Biochemist: Which surface does this nanobody cover on its target, large ribosomal subunit protein bL21 from the Parcubacteria group?

Target: MFAIIETGGKQYKVTSGEKLKVEKLGLKAGESVMFENVLLTNDGKETMIGQPYLKGTAVKAKVLAEGKDKKKIVFRFHSKTRYRKLKGHRQQHTLIEIETVA

Starting nanobody: QVQLQESGGGLVQAGGSLRLSCAGSGRPFSEYDGAWFRQAPGKEREFVSSILAKERILVYRDSVKGRFTIARDNAANAVYLQMNSLKPEDTAVYYCAARESGSEPYYWGQGTQVTVSS

In silico complex, binder last:
């Protein structure tokens, strides 16, 4: 049994108990989250397909953590002020554990 | 900046239901994460529920999961909290809040009292 959800402009195939990183949601560890943008569910026998989202369906998860991926350094030099701004750029994510897919 | 006004609070018996409303003005509420917090006397303000701006992602404090439902109505420029199976422990001032993103501070409403009696 699995579902496909859409969040942060990306689609994820998810199953119960799975841990995955999604685009940062601004949440704290321990909070319960429900994704209602469910494109599809499959129970092993039937596939239900949304148009574009299944009505009345949600994927439930728990937030494990939020964090940043490895740091990318973006270097910028401004001609009118002689300063260097060292800009760390890290993709931000929310780590979740899937509880239920339907 | 968005301005927030709560309504729908009151006195209710344990096991009952209330629906809180939060009307937004000044800016479209749809551009903000909408949230509810609550504060009981002598306690710190605590998170209750939120609905994120960009997507239909609903977040709940574990103690209210399954009893409370957050919803957004963009046409009414409002966020709602449907509270079912209320308990005396839910007694608090409930605050509507909004933020532009997960890293930004909240804008706050003035609060509405919810009292649950046995």
């Amino acid at each position: 049994m699995f579902a496909i959800i859409e969040t942060g402009g990306k689609q994820y195939k998810v199953t119960s108990g799975e841990k995955l990183k999604v685009e940062k949601l601004g949440l704290k560890a321990g909070e319960s989250v429900m994704f209602e943008n469910v494109l599809l569910t499959n129970d092993g026998k039937e596939t239900m397909i949304g148009q574009p989202y299944l009505k009345g369906t949600a994927v439930k998860a728990k937030v494990l953590a939020e964090g940043k991926d490895k740091k990318k350094i973006v270097f910028r030099f401004h001609s009118k002020t002689r300063y260097r701004k060292l800009k760390g750029h890290r993709q931000q994510h929310t780590l979740i554990e899937i509880e239920t897919v339907a | 900046q968005v301005q927030l006004q709560e309504s729908g609070g009151g006195l209710v018996q344990a096991g009952g239901s209330l629906r809180l409303s939060c009307a937004g003005s000044g800016r479209p509420f749809s551009e903000y994460d909408g949230a509810w917090f609550r504060q009981a006397p002598g306690k710190e303000r605590e998170f209750v529920s939120s609905i994120l701006a960009k997507e239909r992602i609903l977040v709940y404090r574990d103690s209210v999961k399954g009893r409370f439902t957050i919803a957004r109505d963009n046409a009414a420029n409002a966020v709602y909290l449907q509270m079912n199976s209320l308990k005396p422990e839910d007694t608090a001032v409930y605050y509507c809040a909004a933020r532009e993103s997960g890293s930004e501070p909240y804008y706050w409403g003035q609060g509405t009292q919810v009292t649950v009696s046995s």

Structural biologist: It covers the target's G30–F35 strand and nearby loops, including K24–L27 and E36–N37. Its CDR2 and adjoining framework pair backbones with that strand. Structures and binding outcomes here are all predictions, with no measurements behind them.

Biochemist: I number each chain sequentially. Mutations are in the nanobody, and the residues they touch are the target's. What does I57V do in CDR2, where isoleucine rests against L25 and F35?

Structural biologist: It is predicted to be deleterious. No reliable pose emerges, but valine may be too short to fill this hydrophobic spot.

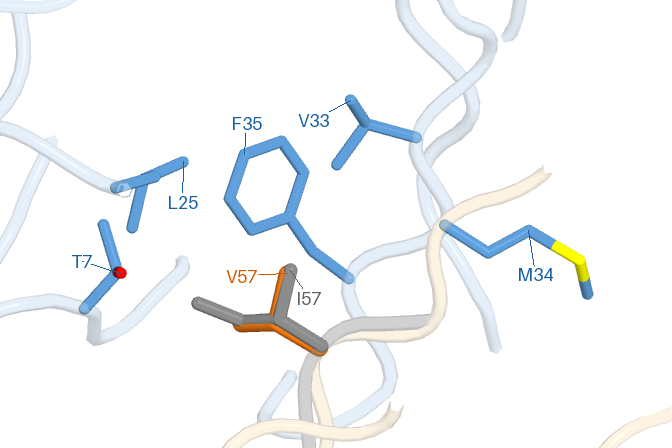
I57V near target L25 and F35, with the old side chain gray, the new one orange and target residues blue. Only one of the repeated predictions is pictured each time, with dashes for its possible hydrogen bonds; a bond that most other predictions lack is treated as absent in the text.

Biochemist: And R56T? This CDR2 arginine meets E36 through packing, a backbone hydrogen bond and a salt bridge.

Structural biologist: Predicted affinity falls. The placement is uncertain, though losing the charge pair is a plausible cause.

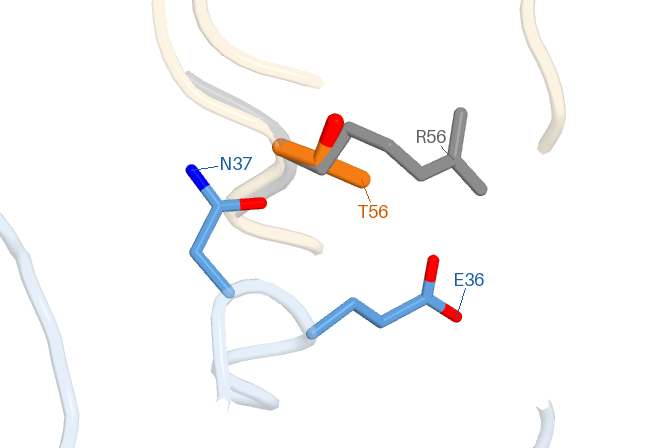
R56T beside target E36 and N37.

Biochemist: What about R56P+G102Y, replacing that arginine and a CDR3 glycine that grazes G26?

Structural biologist: The pair is predicted to be neutral. Proline keeps the backbone bond and contacts E36 and N37, while tyrosine lies against K24 and G26. New packing may offset the missing salt bridge. The parent sequence stays.

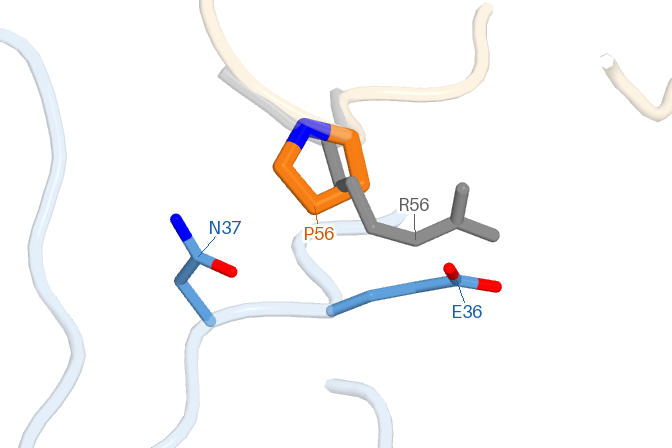
R56P with target E36 and N37.

Biochemist: In CDR3, R99 hydrogen-bonds to the backbone of G26. How does R99K fare?

Structural biologist: Predicted binding is weaker, with no dependable pose. Lysine keeps the charge, so arginine's reach or hydrogen-bonding geometry may matter in this parent.

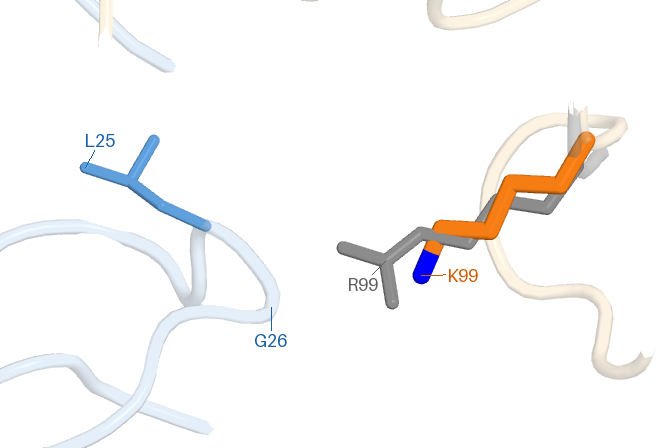
R99K near target L25 and G26.

Biochemist: L58Y+R99E changes that arginine and a CDR2 leucine that leans on E36 and pairs backbones with M34. What happens?

Structural biologist: The modelled interface deteriorates sharply. Without a trustworthy pose, I cannot divide the blame between added bulk and reversed charge.

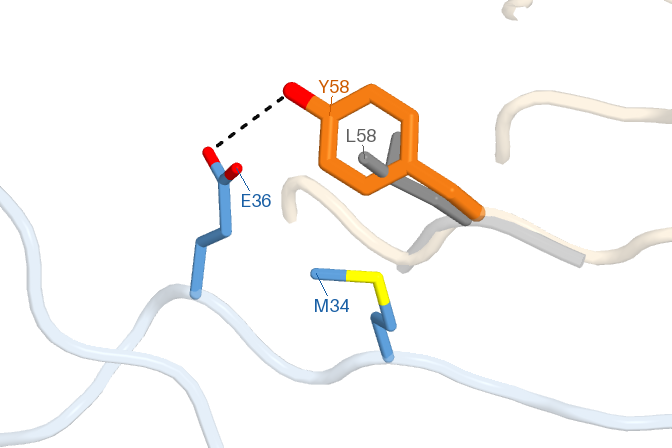
L58Y beside target M34 and E36.

Biochemist: And V59Y+S103P? The CDR2 valine sits against L27 and E31, while the CDR3 serine has no lasting contact.

Structural biologist: Predicted affinity falls steeply, and the pose is unresolved. Tyrosine might crowd the strand, or proline might distort CDR3.

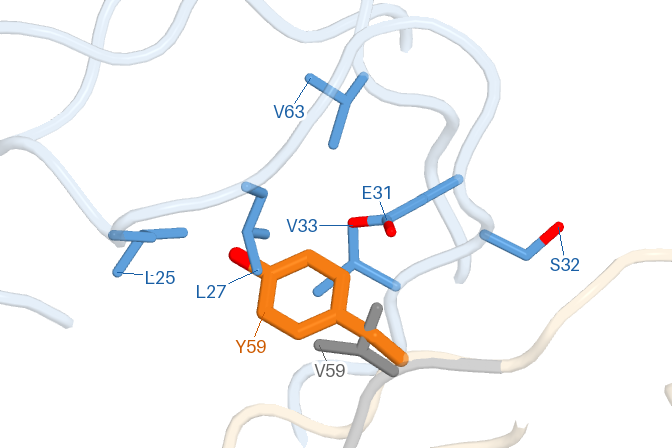
V59Y laid onto the parent's pose, near target L27, E31 and V33.

Biochemist: What about L52I, at the CDR2 leucine touching L25?

Structural biologist: It is predicted to be beneficial and enters the parent sequence. Isoleucine only brushes L25 and L27, but nanobody R99 gains a hydrogen bond to the L25 backbone, so the benefit may be indirect.

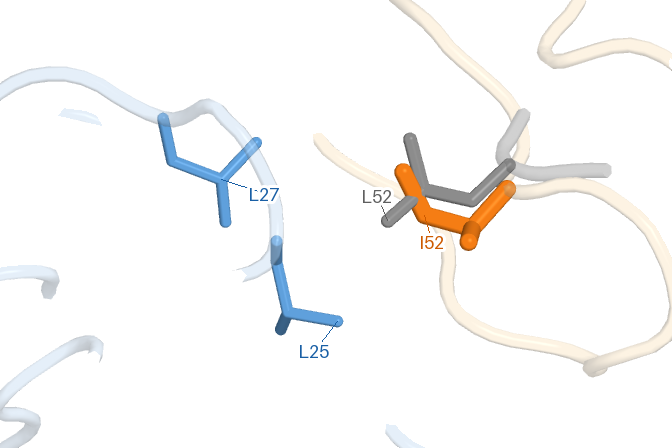
L52I with target L25 and L27.

Biochemist: How about I57F, at the isoleucine against L25 and F35?

Structural biologist: It is expected to hurt badly. No convincing pose appears, but with valine also disfavored, this spot probably needs isoleucine's size and shape.

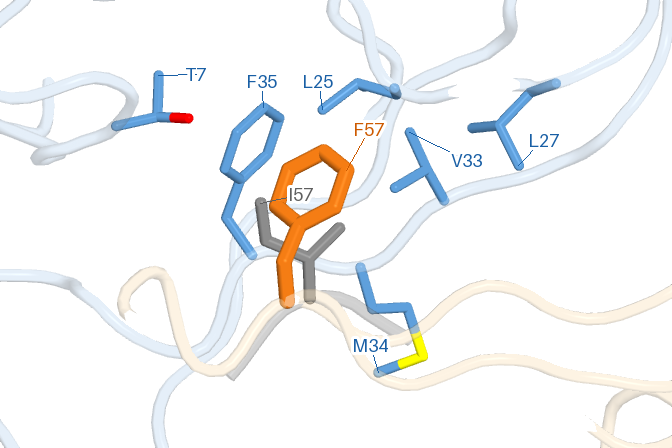
I57F among target T7, L25, V33 and F35.

Biochemist: And G102Y alone? The glycine now skims K24, L25 and G26.

Structural biologist: Predicted binding is much stronger, and the mutation is carried forward. Tyrosine lies against those same residues, probably covering surface that glycine leaves bare. Nanobody E55 and R56 gain contact with target N37, while nanobody R99 loses its hydrogen bonds to the L25 and G26 backbone, apparently an affordable trade.

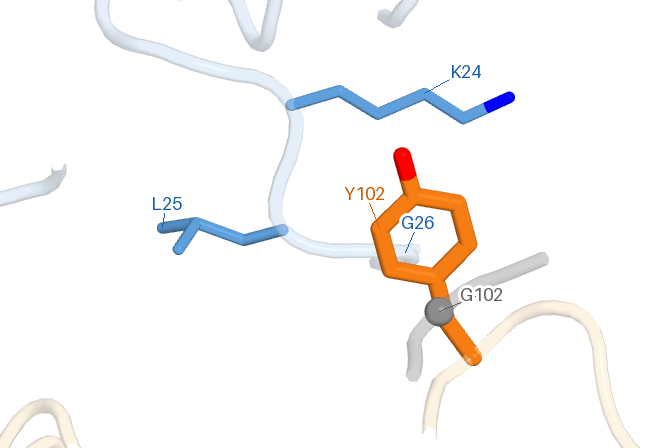
G102Y beside target K24, L25 and G26.

Biochemist: What does I52F+L58F do? The isoleucine now rests on L25, and the leucine still meets M34 and E36.

Structural biologist: The modelled interface improves, so both join the parent sequence. F52 reaches L25 and L27, while F58 keeps the backbone bond and presses on M34 and E36. The N37 contacts disappear, as does nanobody I57's contact with L25. Broader hydrophobic coverage probably outweighs that, though neither ring can be credited separately.

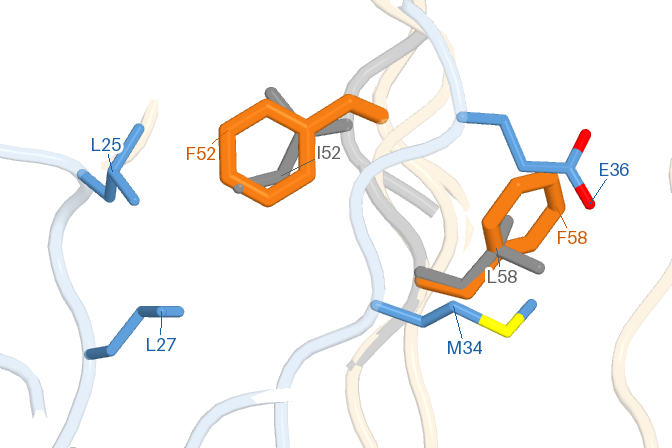
L58F and I52F with target L25, L27, M34 and E36.

Biochemist: And F52R+R99S, replacing the ring on L25 and L27 and an arginine that now only grazes G26?

Structural biologist: Predicted affinity drops heavily. R52 hydrogen-bonds to the L25 backbone, and S99 makes no persistent contact. A charged group probably covers those leucines poorly, although the serine may share the blame.

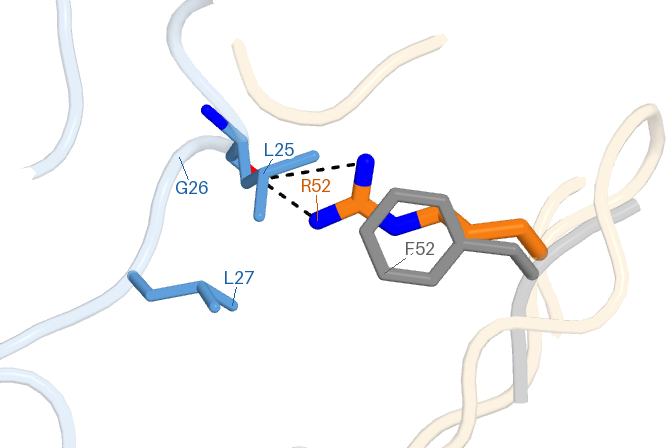
F52R near target L25, G26 and L27.

Biochemist: What about V59A, at the valine against L27 and E31?

Structural biologist: It is expected to hurt. Alanine keeps L27 but loses E31, and nanobody F52 and Y102 lose contact with L27 and L25, respectively. Regained hydrogen bonds to target S32 and G26 seem not to compensate. Valine may support the packing around it.

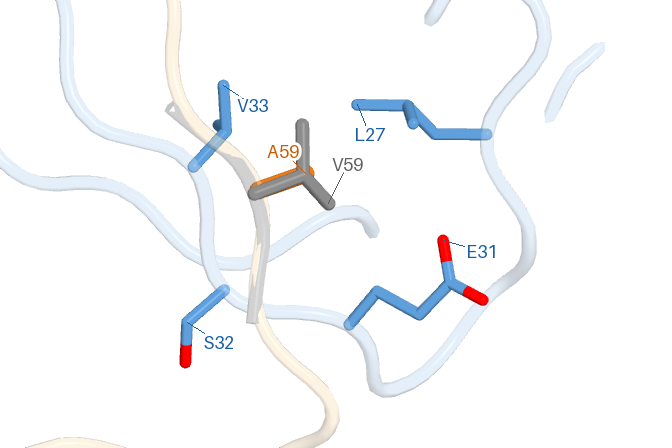
V59A beside target L27 and E31.

Biochemist: How does R56S fare, given arginine's salt bridge to E36?

Structural biologist: Predicted binding is far weaker. Serine retains the backbone bond and still touches E36, which points to the lost charge pair as the cause.

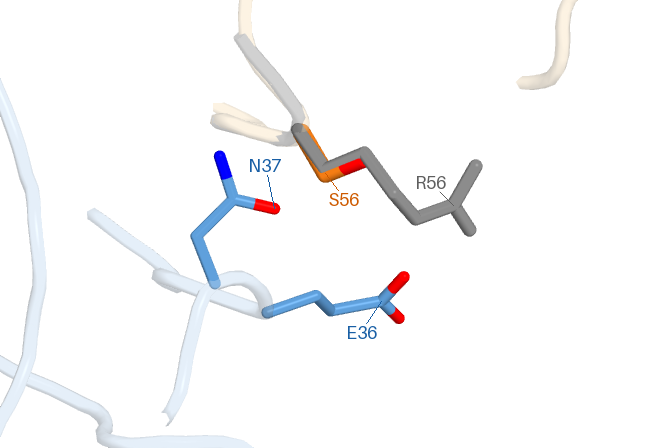
R56S with target E36 and N37.

Biochemist: F58Y+Y102D changes the ring on M34 and E36 and the ring on K24–G26. What is the result?

Structural biologist: It is predicted to be deleterious. Y58 keeps its contacts and adds a hydrogen bond to E36. D102 forms a salt bridge with K24, but loses L25 and approaches the target's like-charged E66. Lost packing and repulsion may outweigh the new bonds.

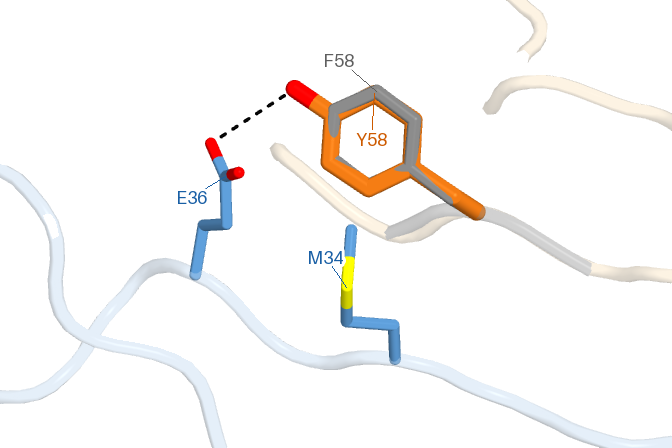
F58Y beside target M34 and E36.

Biochemist: And R56I+F58R, replacing the arginine paired with E36 and the ring on M34 and E36?

Structural biologist: The modelled interface deteriorates. Both backbone bonds survive, I56 touches E36, and R58 takes over the salt bridge. Side-chain packing at 58 is gone, however, so moving the charge probably cannot replace the original arrangement.

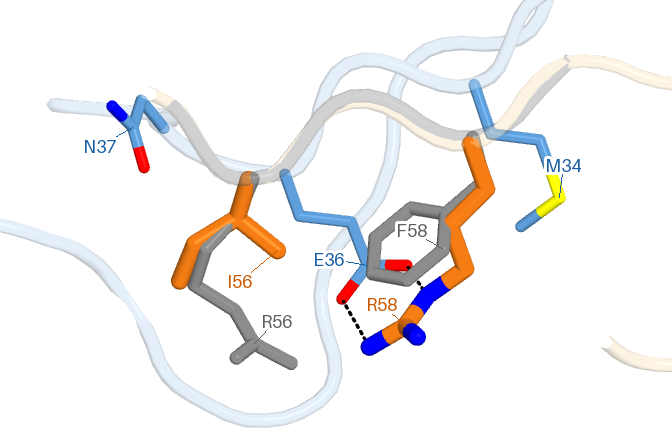
R56I and F58R near target M34, E36 and N37.

Biochemist: What about F58N+Y102F, at the rings covering M34 and E36, and K24–G26?

Structural biologist: Predicted affinity falls dramatically. The nanobody shifts, and neither new residue holds a stable contact. Asparagine may undermine the strand pairing, but I cannot separate that from losing tyrosine's hydroxyl.

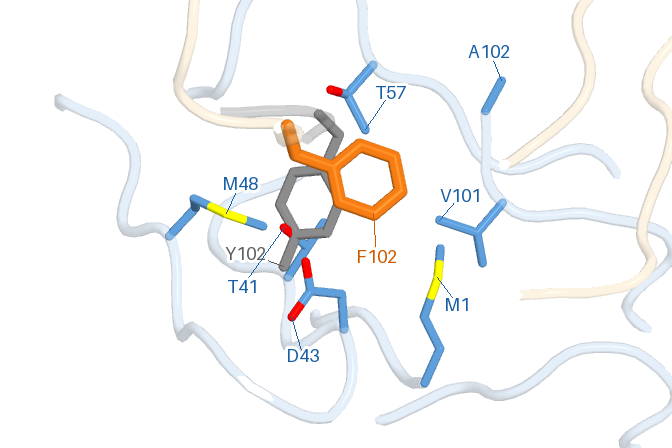
Y102F with the parent nanobody laid onto the new pose, near target M1, T41, D43 and M48.

Biochemist: Which design comes out best overall?

Structural biologist: The one carrying L52F+L58F+G102Y relative to the start. Its predicted binding is much stronger, and its interface is modelled with confidence.

Final nanobody: QVQLQESGGGLVQAGGSLRLSCAGSGRPFSEYDGAWFRQAPGKEREFVSSIFAKERIFVYRDSVKGRFTIARDNAANAVYLQMNSLKPEDTAVYYCAARESYSEPYYWGQGTQVTVSS

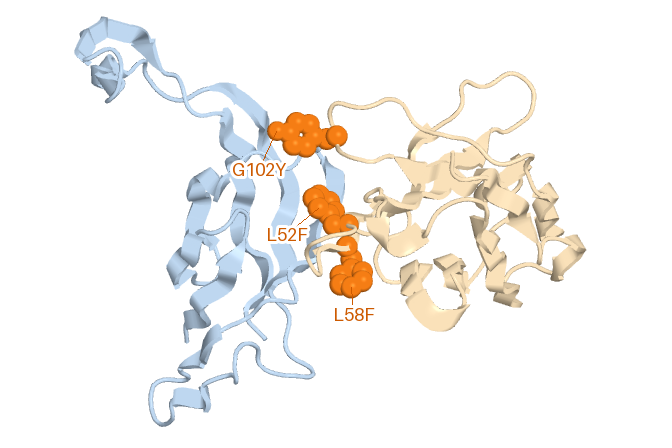
The final complex, with the target pale blue, the nanobody pale orange and side chains that differ from the start as orange spheres.

Biochemist: So what does this target want from a binder?

Structural biologist: The predictions favor backbone pairing from nanobody positions 56, 58 and 60 to target E36, M34 and S32. Around that, they favor arginine at 56 for E36, isoleucine at 57 against F35, and valine at 59 against L27 and E31. Tyrosine at 102 suits K24–G26, while phenylalanines at 52 and 58, favored as a pair, cover L25, L27 and M34. Nanobody E55, D62 and K65 add polar contacts with target T7, K62 and E99, respectively, though no variant probes them.

The predictions argue against resizing 57, shrinking 59 or removing the charge at 56. They also disfavor the combinations that trade aromatic packing at 52, 58 or 102 for polar or charged side chains, even when a new hydrogen bond or salt bridge forms.